# Fitting an antibody to the small subunit of acetolactate synthase

A protein surface that mixes hydrocarbon with charge poses a chemical problem: a binder must cover the nonpolar parts without stranding polar groups away from water. The target here, the small subunit of acetolactate synthase from Eubacteriales (possibly just one domain of it), offered such a surface, largely on helices. The binder was an antibody Fv.

Target sequence: KELKPEKSVYRELIMVKVCATAEQRQGVISVADIFRAKIIDIAPESLMIELTGNQQKIDAFIGLLEGYEILELARTGIAGLGRGTEPVVRLD

Starting Fv: VH: QVQLVQSGAELKKPGSSVKVSCKASGYTFTSYIMNWVKQAPGQGLEWIGRITPYNGKIHYNQDFKDKATLTVDKSTNTAYMELSSLRSEDTAVYYCARLQPPLDVDWGQGTLVTVSS VL: DIQMTQSPSTLSASVGDRVTITCKASENIFKVLSWYQQKPGKAPKLLIYGDNKLYTGVPSRFSGSGSGTDFTLTISSLQPDDFATYYCGQLLFKPGTFGQGTKVEVK

Predicted starting complex, target first:
């Protein structure tokens, strides 16, 4: 089923590991808080953050991390579903 | 205590250049982005660009890419902005600022650059 | 470029008044908006970041709200020290941009 953008909901999950000293940690936490991202791992000089959202939100989130060293980034790609009660046509 | 101390006022002739310094203390210089902002007399704030000290990456406002050059010296914890080919519309107070969104923290005291013949 | 439109440009108020300043971004900037206060001859000071987070040492009479494109700075009970020019700004997208400013002056 082809999804029409205005009639569908799209999501992508990313995980990003950021180099953050103790001094920088609050800045990274503030970015996560603003986007309601989840801090999924904390280490002495790094944080790992998980964010689910549409492409615009994810791109903005990554953009805010430009001031920090991104160590790793993984993306799932976009998943989408149509709004309302219309089901997917069965695929054999 | 975080301090951003800028160089003193400059009086320049059209066509010359000026280099404004911004010496940082009280924090780890390489941990934060340094921004530069212009405020012409009686006017609002205009973003010039920013530099990331740990890797030297620079982003310029398109309006300033042929006017301003941003550099840092990590050994002295000092950021620099050079303005070239000065004209009367370059007359302004120029600020360095430790602005790393979403957390913005500190501004320098400003440097008045006056361009007159 | 993201245009930041502040209103009003000038606001006359008395001590004790509730003051509201608005800022509209031409595009979605999520919650990544800061408010600054500037007095003549001084550098701007950060009041609020992340649209509603109060910077350290800023009096609680200042508050921010909004998200996306429409943002508000509120001073719940204006004090003599609050007569100043206020700017909103966004540094999420390049180039960073600021509103034109709102001068709060004595009525």
């Amino acid at each position: 089923k082809e999804l029409k953008p205005e009639k569908s909901v799209y999501r992508e999950l990313i995980m990003v590991k950021v180099c953050a000293t103790a001094e920088q940690r609050q800045g990274v936490i503030s970015v996560a808080d603003i986007f309601r991202a989840k801090i999924i791992d904390i280490a002495p000089e790094s944080l790992m953050i998980e964010l689910t959202g549409n492409q615009q939100k994810i791109d903005a989130f990554i953009g805010l991390l430009e001031g920090y060293e991104i160590l790793e980034l993984a993306r799932t790609g976009i998943a989408g579903l149509g709004r309302g009660t219309e089901p997917v046509v069965r695929l054999d | 205590q975080v301090q951003l101390v800028q160089s003193g006022a400059e009086l320049k002739k059209p066509g010359s250049s000026v280099k404004v310094s911004c010496k940082a203390s009280g924090y780890t210089f390489t941990s934060y982005i340094m921004n530069w902002v212009k405020q012409a007399p009686g006017q609002g704030l205009e973003w010039i660009g920013r530099i990331t000290p740990y890797n030297g990456k620079i982003h310029y406002n398109q309006d300033f890419k042929d006017k301003a050059t941003l550099t840092v010296d990590k050994s002295t914890n000092t950021a620099y902005m050079e303005l070239s080919s000065l004209r009367s519309e370059d007359t302004a107070v120029y600020y360095c600022a430790r602005l790393q969104p979403p957390l913005d923290v500190d501004w320098g005291q400003g440097t008045l650059v006056t361009v007159s013949s | 470029d993201i245009q930041m439109t502040q209103s009003p440009s000038t606001l006359s108020a008395s001590v004790g008044d509730r003051v509201t300043i608005t800022c509209k971004a031409s595009e979605n900037i999520f919650k990544v908006l800061s408010w600054y206060q500037q007095k003549p001859g001084k550098a701007p000071k950060l009041l609020i970041y992340g649209d509603n987070k109060l910077y350290t040492g800023v009096p609680s009479r200042f508050s921010g709200s909004g998200s996306g494109t429409d943002f508000t700075l509120t001073i719940s009970s204006l004090q003599p020290d609050d007569f100043a020019t206020y700017y909103c700004g966004q540094l999420l997208f390049k180039p960073g941009t600021f509103g034109q400013g709102t001068k709060v002056e004595v009525k």

Numbering is sequential along each chain. H: and L: mark the antibody's heavy and light chains, and unprefixed residues belong to the target. All structures were predicted, and every binding outcome was computed from them rather than measured.

The site combined nonpolar V31, I34, F35, A60 and L64 with polar Q24, S30 and Y68 and acidic E23, E66 and E69. Each mutant was made from, and compared with, the best design so far, called the baseline.

## H:Q100→L + H:D104→P

Both mutations lay in CDR-H3, where H:Q100 hydrogen-bonded to Y68 and H:D104 had no lasting target contact. The mutant was predicted to bind more strongly than the starting design and became the baseline. Leucine gave up the hydrogen bond but lay against Q24, G27 and Y68, while proline stayed clear of the target. Broader nonpolar contact or a stiffer loop could each have helped.

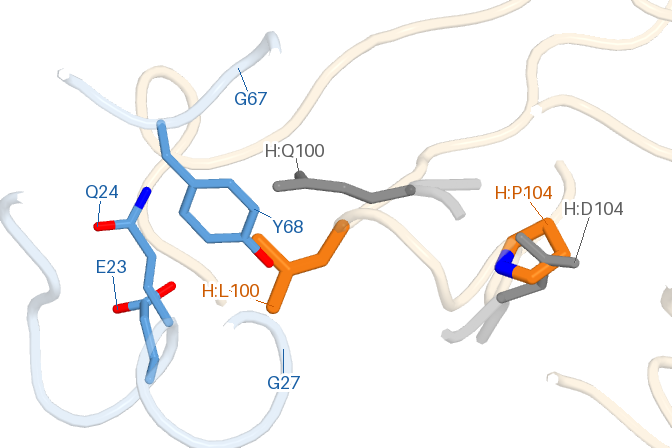
H:Q100→L + H:D104→P near Q24, G27 and Y68, with old side chains gray, new ones orange and target residues blue. Throughout, dashed lines are the polar contacts of just the one model drawn; a bond that most other predictions lack is treated as absent in the text.

## L:L92→E

L:L92, in CDR-L3, rested against L64. Its replacement improved predicted binding and was carried forward. Glutamate still touched L64, and new contacts joined H:P101 to G67, H:L103 to G27 and L:V32 to I34, although H:R50 and H:H59 lost their bonds to E66. With no new partner evident for the charge, the benefit may have come from how the surrounding loops settled.

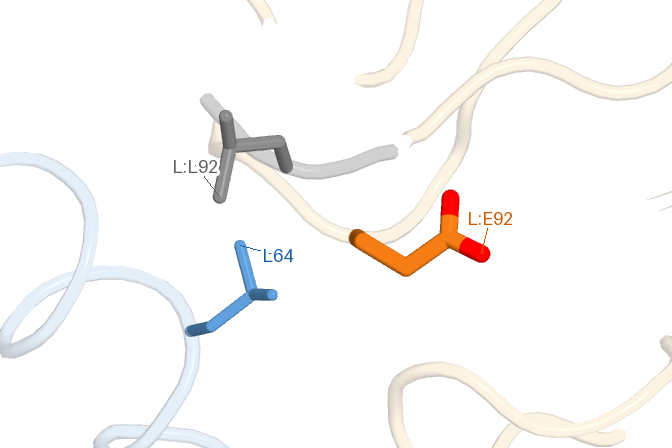
L:L92→E beside L64, with the old binder laid onto the new pose.

## H:Y32→S

In CDR-H1, H:Y32 both lay against E23 and hydrogen-bonded to it. With serine there, the modelled interaction was weaker than the baseline's, and the mutant was set aside. Serine made no steady contact, and a new bond from H:S31 to E23 did not compensate. The lost bulk of the ring was a likely cause.

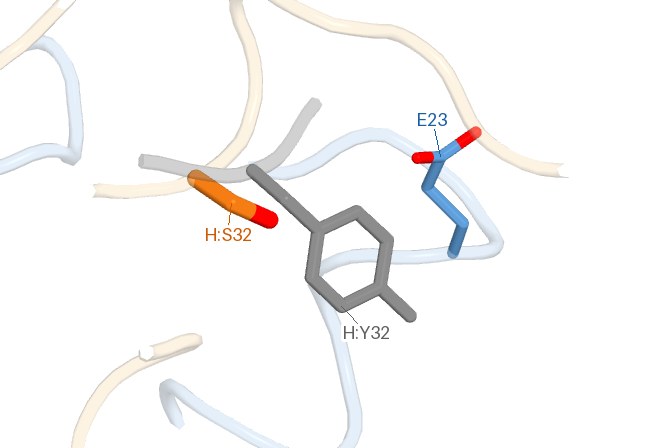
H:Y32→S beside E23.

## H:L103→N + L:F30→I

H:L103 touched G27, while L:F30 in CDR-L1 spanned F35, K57 and A60. This mutant was predicted to bind far less strongly, so the baseline stood. Asparagine lost touch with the target, and isoleucine reached only F35. Both mutations removed nonpolar contact, and either could have accounted for the decline.

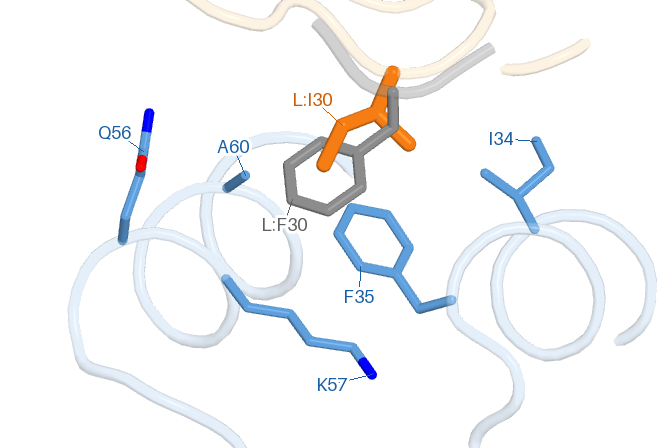
L:F30→I near F35, K57 and A60.

## H:Y54→R

H:Y54, in CDR-H2, leaned on E69 and hydrogen-bonded to the backbone of Y68 and E69. The mutation left predicted binding about the same and was not adopted. Arginine kept the contact with E69 but neither backbone bond. Those bonds may have been dispensable, or a positive charge near the glutamate may have offset their loss.

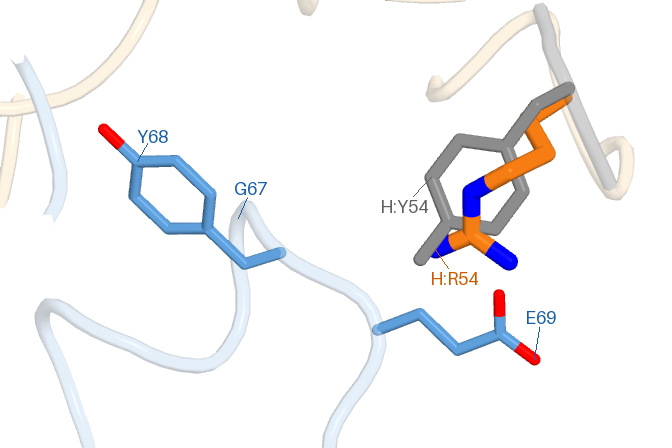
H:Y54→R near Y68 and E69.

## H:Y32→M + L:E92→Y

H:Y32 held E23, and L:E92 touched L64. Carrying both mutations, the binder formed a weaker predicted interaction, and the baseline was retained. Each new residue touched the same partner as before, but methionine could not hydrogen-bond to E23 as tyrosine had. Loss of the ring or of the glutamate might have been responsible.

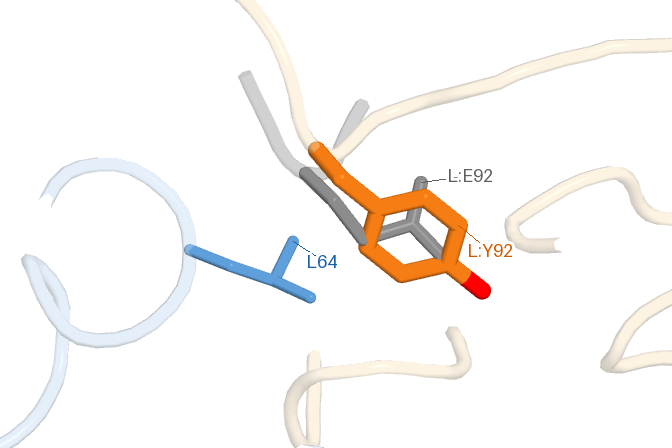
L:E92→Y beside L64.

## H:T52→I

H:T52, in CDR-H2, had no persistent contact with the target. The isoleucine mutant was expected to bind about as strongly as the baseline and was not kept. Its side chain only grazed E66 and G67, probably burying too little surface to matter.

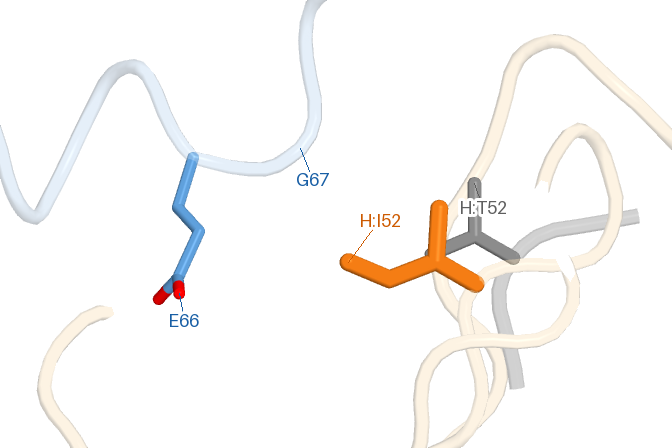
H:T52→I near E66 and G67.

## H:Y32→F

This mutation removed only the hydroxyl from H:Y32, the tyrosine against E23. It hardly moved predicted binding, and tyrosine stayed. Phenylalanine preserved the close contact without the hydrogen bond. Taken with the serine mutant, this suggested that the ring mattered more than its hydroxyl.

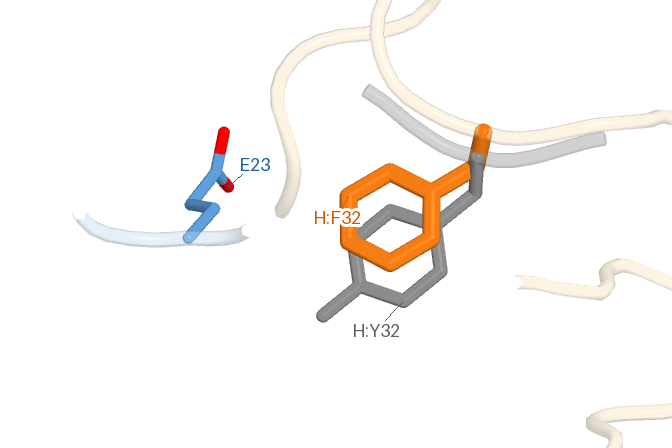
H:Y32→F beside E23.

## H:Y27→M + L:F93→Y + L:K94→Y

H:Y27 merely brushed E23 from CDR-H1. In CDR-L3, L:F93 covered A60 and L64, and L:K94 formed a salt bridge with E66. The triple mutant's modelled interaction was far weaker, and it was discarded. Methionine gained contact with E23, but L:Y93 only skimmed A60, and L:Y94 offered E66 a neutral hydrogen bond. Poorer helix coverage and the lost charge pair were both plausible costs.

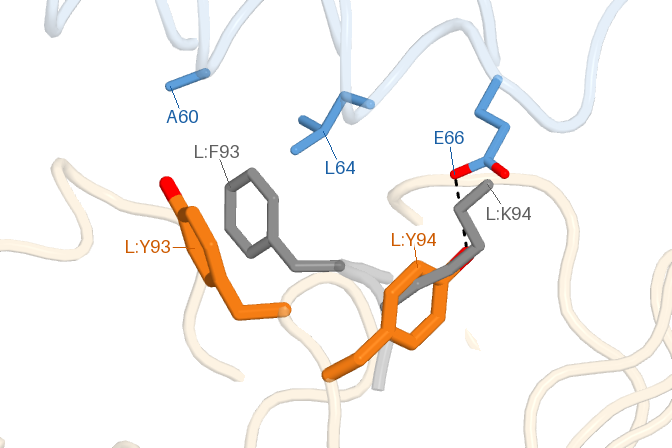
L:F93→Y + L:K94→Y near A60, L64 and E66.

## H:Y27→Q + H:L103→G + L:F93→Y

H:Y27 lay at the fringe of E23, H:L103 against G27, and L:F93 over A60 and L64. Predicted binding fell far below the baseline, which remained in place. L:Y93 kept both contacts and added a hydrogen bond to the A60 backbone. Glycine, however, lost G27, and although glutamine still brushed E23, H:T28 and H:S31 lost their bonds to E23 and Q24. The damage may therefore have arisen in the heavy chain.

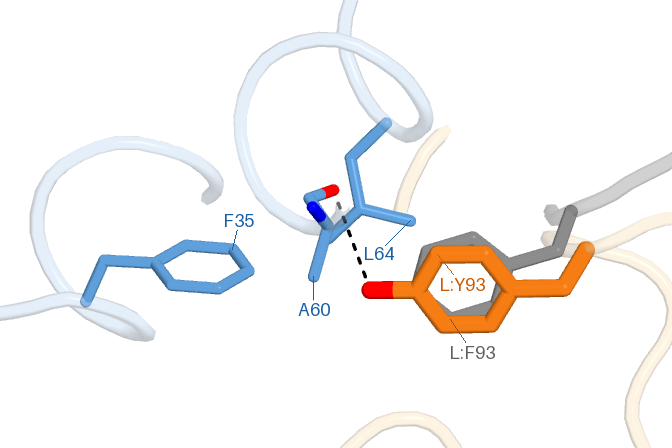
L:F93→Y near F35, A60 and L64.

## H:Y27→N + L:F93→W

These mutations again replaced the tyrosine bordering E23 and the phenylalanine over A60 and L64. They greatly impaired predicted binding and were dropped. Tryptophan touched A60, G63 and L64 and hydrogen-bonded to the A60 backbone, while asparagine left the target and H:T28 lost its backbone hydrogen bond with E23. H:Y27 may have supported the shape of CDR-H1, but it was never changed independently of L:F93.

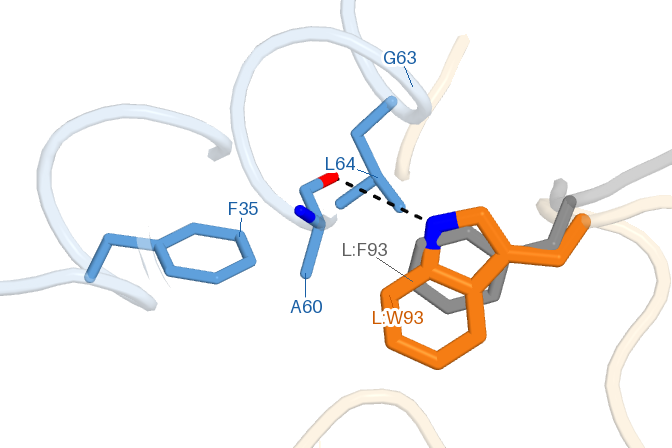
L:F93→W near A60, G63 and L64.

## H:Y54→R + H:P102→G + L:F30→Y

H:Y54 bound at Y68 and E69, H:P102 sat against G27, S30, V31 and I34, and L:F30 spanned F35, K57 and A60. The mutant's predicted interaction was stronger, making it the new baseline. Arginine stayed beside E69, and tyrosine kept F35 and K57. Glycine traded proline's contacts for a backbone hydrogen bond to S30, while H:P101 gained L64 and Y68 and H:L103 gained Q26.

Glycine has the backbone NH that proline lacks, and its flexibility may have helped the loop settle. Since H:Y54→R alone had been neutral, the other mutations were likelier sources of the gain, though their shares were unresolved.

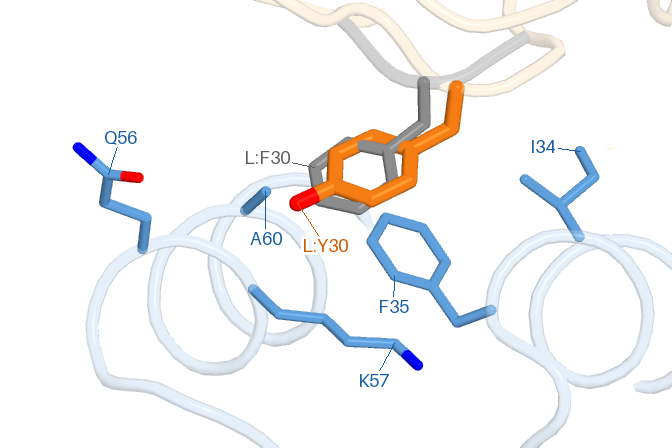
L:F30→Y near F35, K57 and A60.

## H:G102→D

H:G102 met S30 through its backbone. The aspartate mutant was predicted to bind far less strongly and was rejected. No reliable binding arrangement emerged, so its contacts could not be interpreted. A carboxylate may have been hard to accommodate so near the helix carrying V31 and I34.

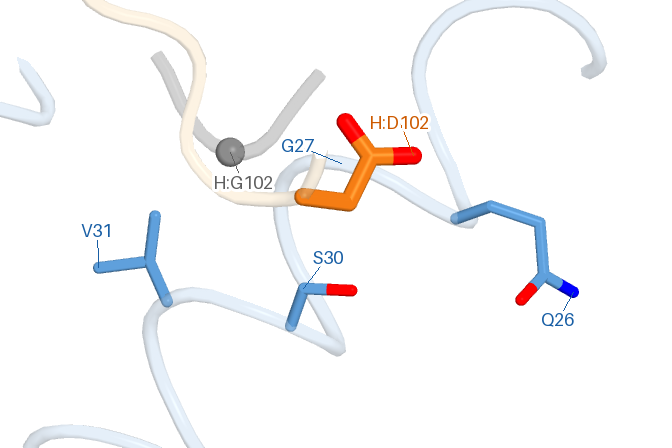
H:G102→D near G27, S30 and V31.

## H:P101→F + L:E92→L + L:K94→R

H:P101 nestled against L64, G67 and Y68, with a backbone hydrogen bond to Y68. L:E92 touched L64, and L:K94 paired with E66. Together the mutations sharply impaired predicted binding, and none was kept. The antibody shifted, placing phenylalanine against G27 and S30. Leucine reached F35, A60 and L64, and arginine preserved the salt bridge, but H:L100 lost Q24 and Y68 and H:G102 lost S30. The displacement of CDR-H3 probably outweighed the added contacts.

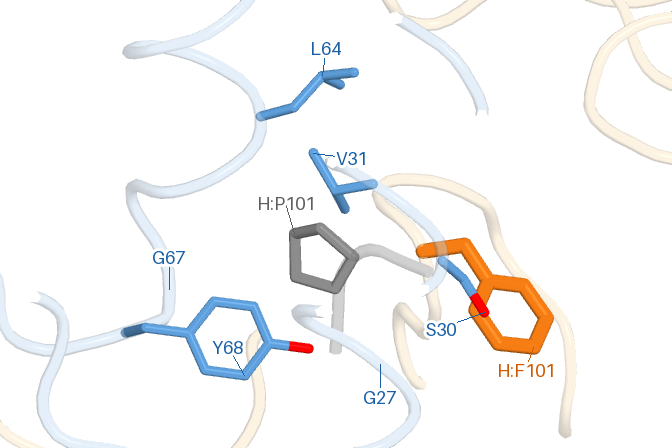
H:P101→F amid G27, S30, L64 and Y68.

## H:P101→I

Here the proline against L64, G67 and Y68 was replaced alone. The modelled interaction was weaker, so proline stayed. Isoleucine touched V31 and L64 and kept the backbone bond to Y68, but no longer lay against G67 or Y68. L:E92 also lost L64, and L:F93 lost A60. Proline's compact, rigid ring apparently suited this spot better.

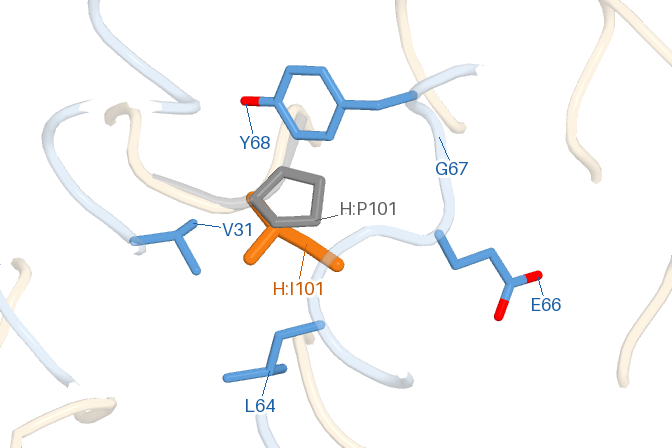
H:P101→I near V31, L64 and Y68.

## H:S31→I + H:L100→D + H:G102→T

H:S31 touched Q24 and made a backbone hydrogen bond with it, H:L100 lay against Q24 and Y68, and H:G102 bonded to S30. The mutant was expected to bind far less strongly and went no further. Isoleucine touched E23 and Q24, and threonine touched S30, but both backbone bonds disappeared. Aspartate hydrogen-bonded to Y68 in place of leucine's nonpolar contacts. Burying its charge may have been costly, although no mutation was isolated.

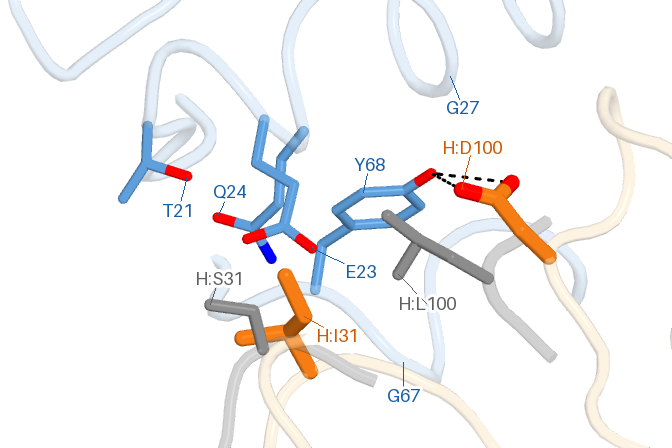
H:S31→I + H:L100→D near E23, Q24 and Y68.

## H:P101→F + H:G102→T

H:P101 sat against L64, G67 and Y68, and its neighbour H:G102 bonded to S30. Replacing both impaired predicted binding, leaving the baseline unchanged. Phenylalanine kept all of proline's partners, and threonine hydrogen-bonded to S30 while touching V31 and I34. These local contacts did not explain the decline, though the distant salt bridge between L:K94 and E66 was lost.

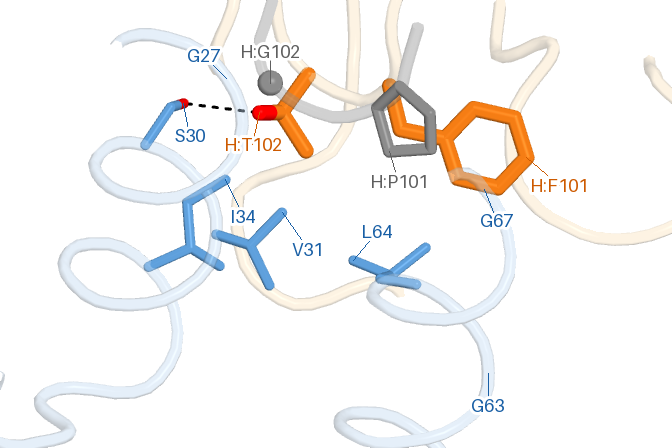
H:P101→F + H:G102→T near S30, V31, I34, L64 and G67.

## What the predictions favored

The best design carried H:Y54→R + H:Q100→L + H:P102→G + H:D104→P + L:F30→Y + L:L92→E. It was predicted to bind far more strongly than the starting Fv, with a confidently modelled interface.

Final Fv: VH: QVQLVQSGAELKKPGSSVKVSCKASGYTFTSYIMNWVKQAPGQGLEWIGRITPRNGKIHYNQDFKDKATLTVDKSTNTAYMELSSLRSEDTAVYYCARLLPGLPVDWGQGTLVTVSS VL: DIQMTQSPSTLSASVGDRVTITCKASENIYKVLSWYQQKPGKAPKLLIYGDNKLYTGVPSRFSGSGSGTDFTLTISSLQPDDFATYYCGQLEFKPGTFGQGTKVEVK

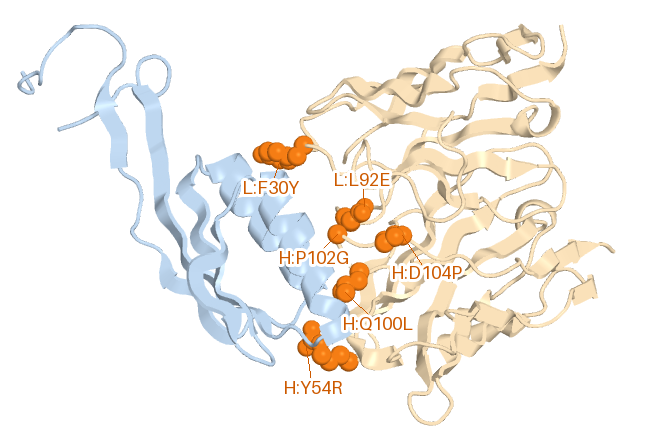
The final complex, with the target pale blue, the binder pale orange and side chains that differ from the start as orange spheres.

At the centre, the predictions favored a compact, uncharged CDR-H3 tip: H:L100 against Q24 and Y68, H:P101 against L64, G67 and Y68, H:G102 with its backbone bonded to S30, and H:L103 over Q26 and G27. Around it they favored aromatic rings, with H:Y32 or phenylalanine at E23, L:Y30 at F35 and K57, and L:F93 over A60 and L64. L:E92 was preferred to leucine beside L64, and L:K94 supplied a positive charge for E66. H:T28 and H:S31 provided hydrogen bonds to E23 and Q24, while H:52 and H:54 tolerated the substitutions tried.

The clearest things to avoid were serine at H:32, isoleucine at H:101 and aspartate at H:102. Replacing H:Y27, H:L103, L:F93 or L:K94, or putting an acid at H:100, also accompanied poorer predictions, but only in combined mutants. Extra polar bonds were no guarantee of improvement: the salt bridge from H:R50 to E66 returned in many mutants predicted to bind less well. Overall, the predictions favored close fit against the helices over added polar contacts at the rim.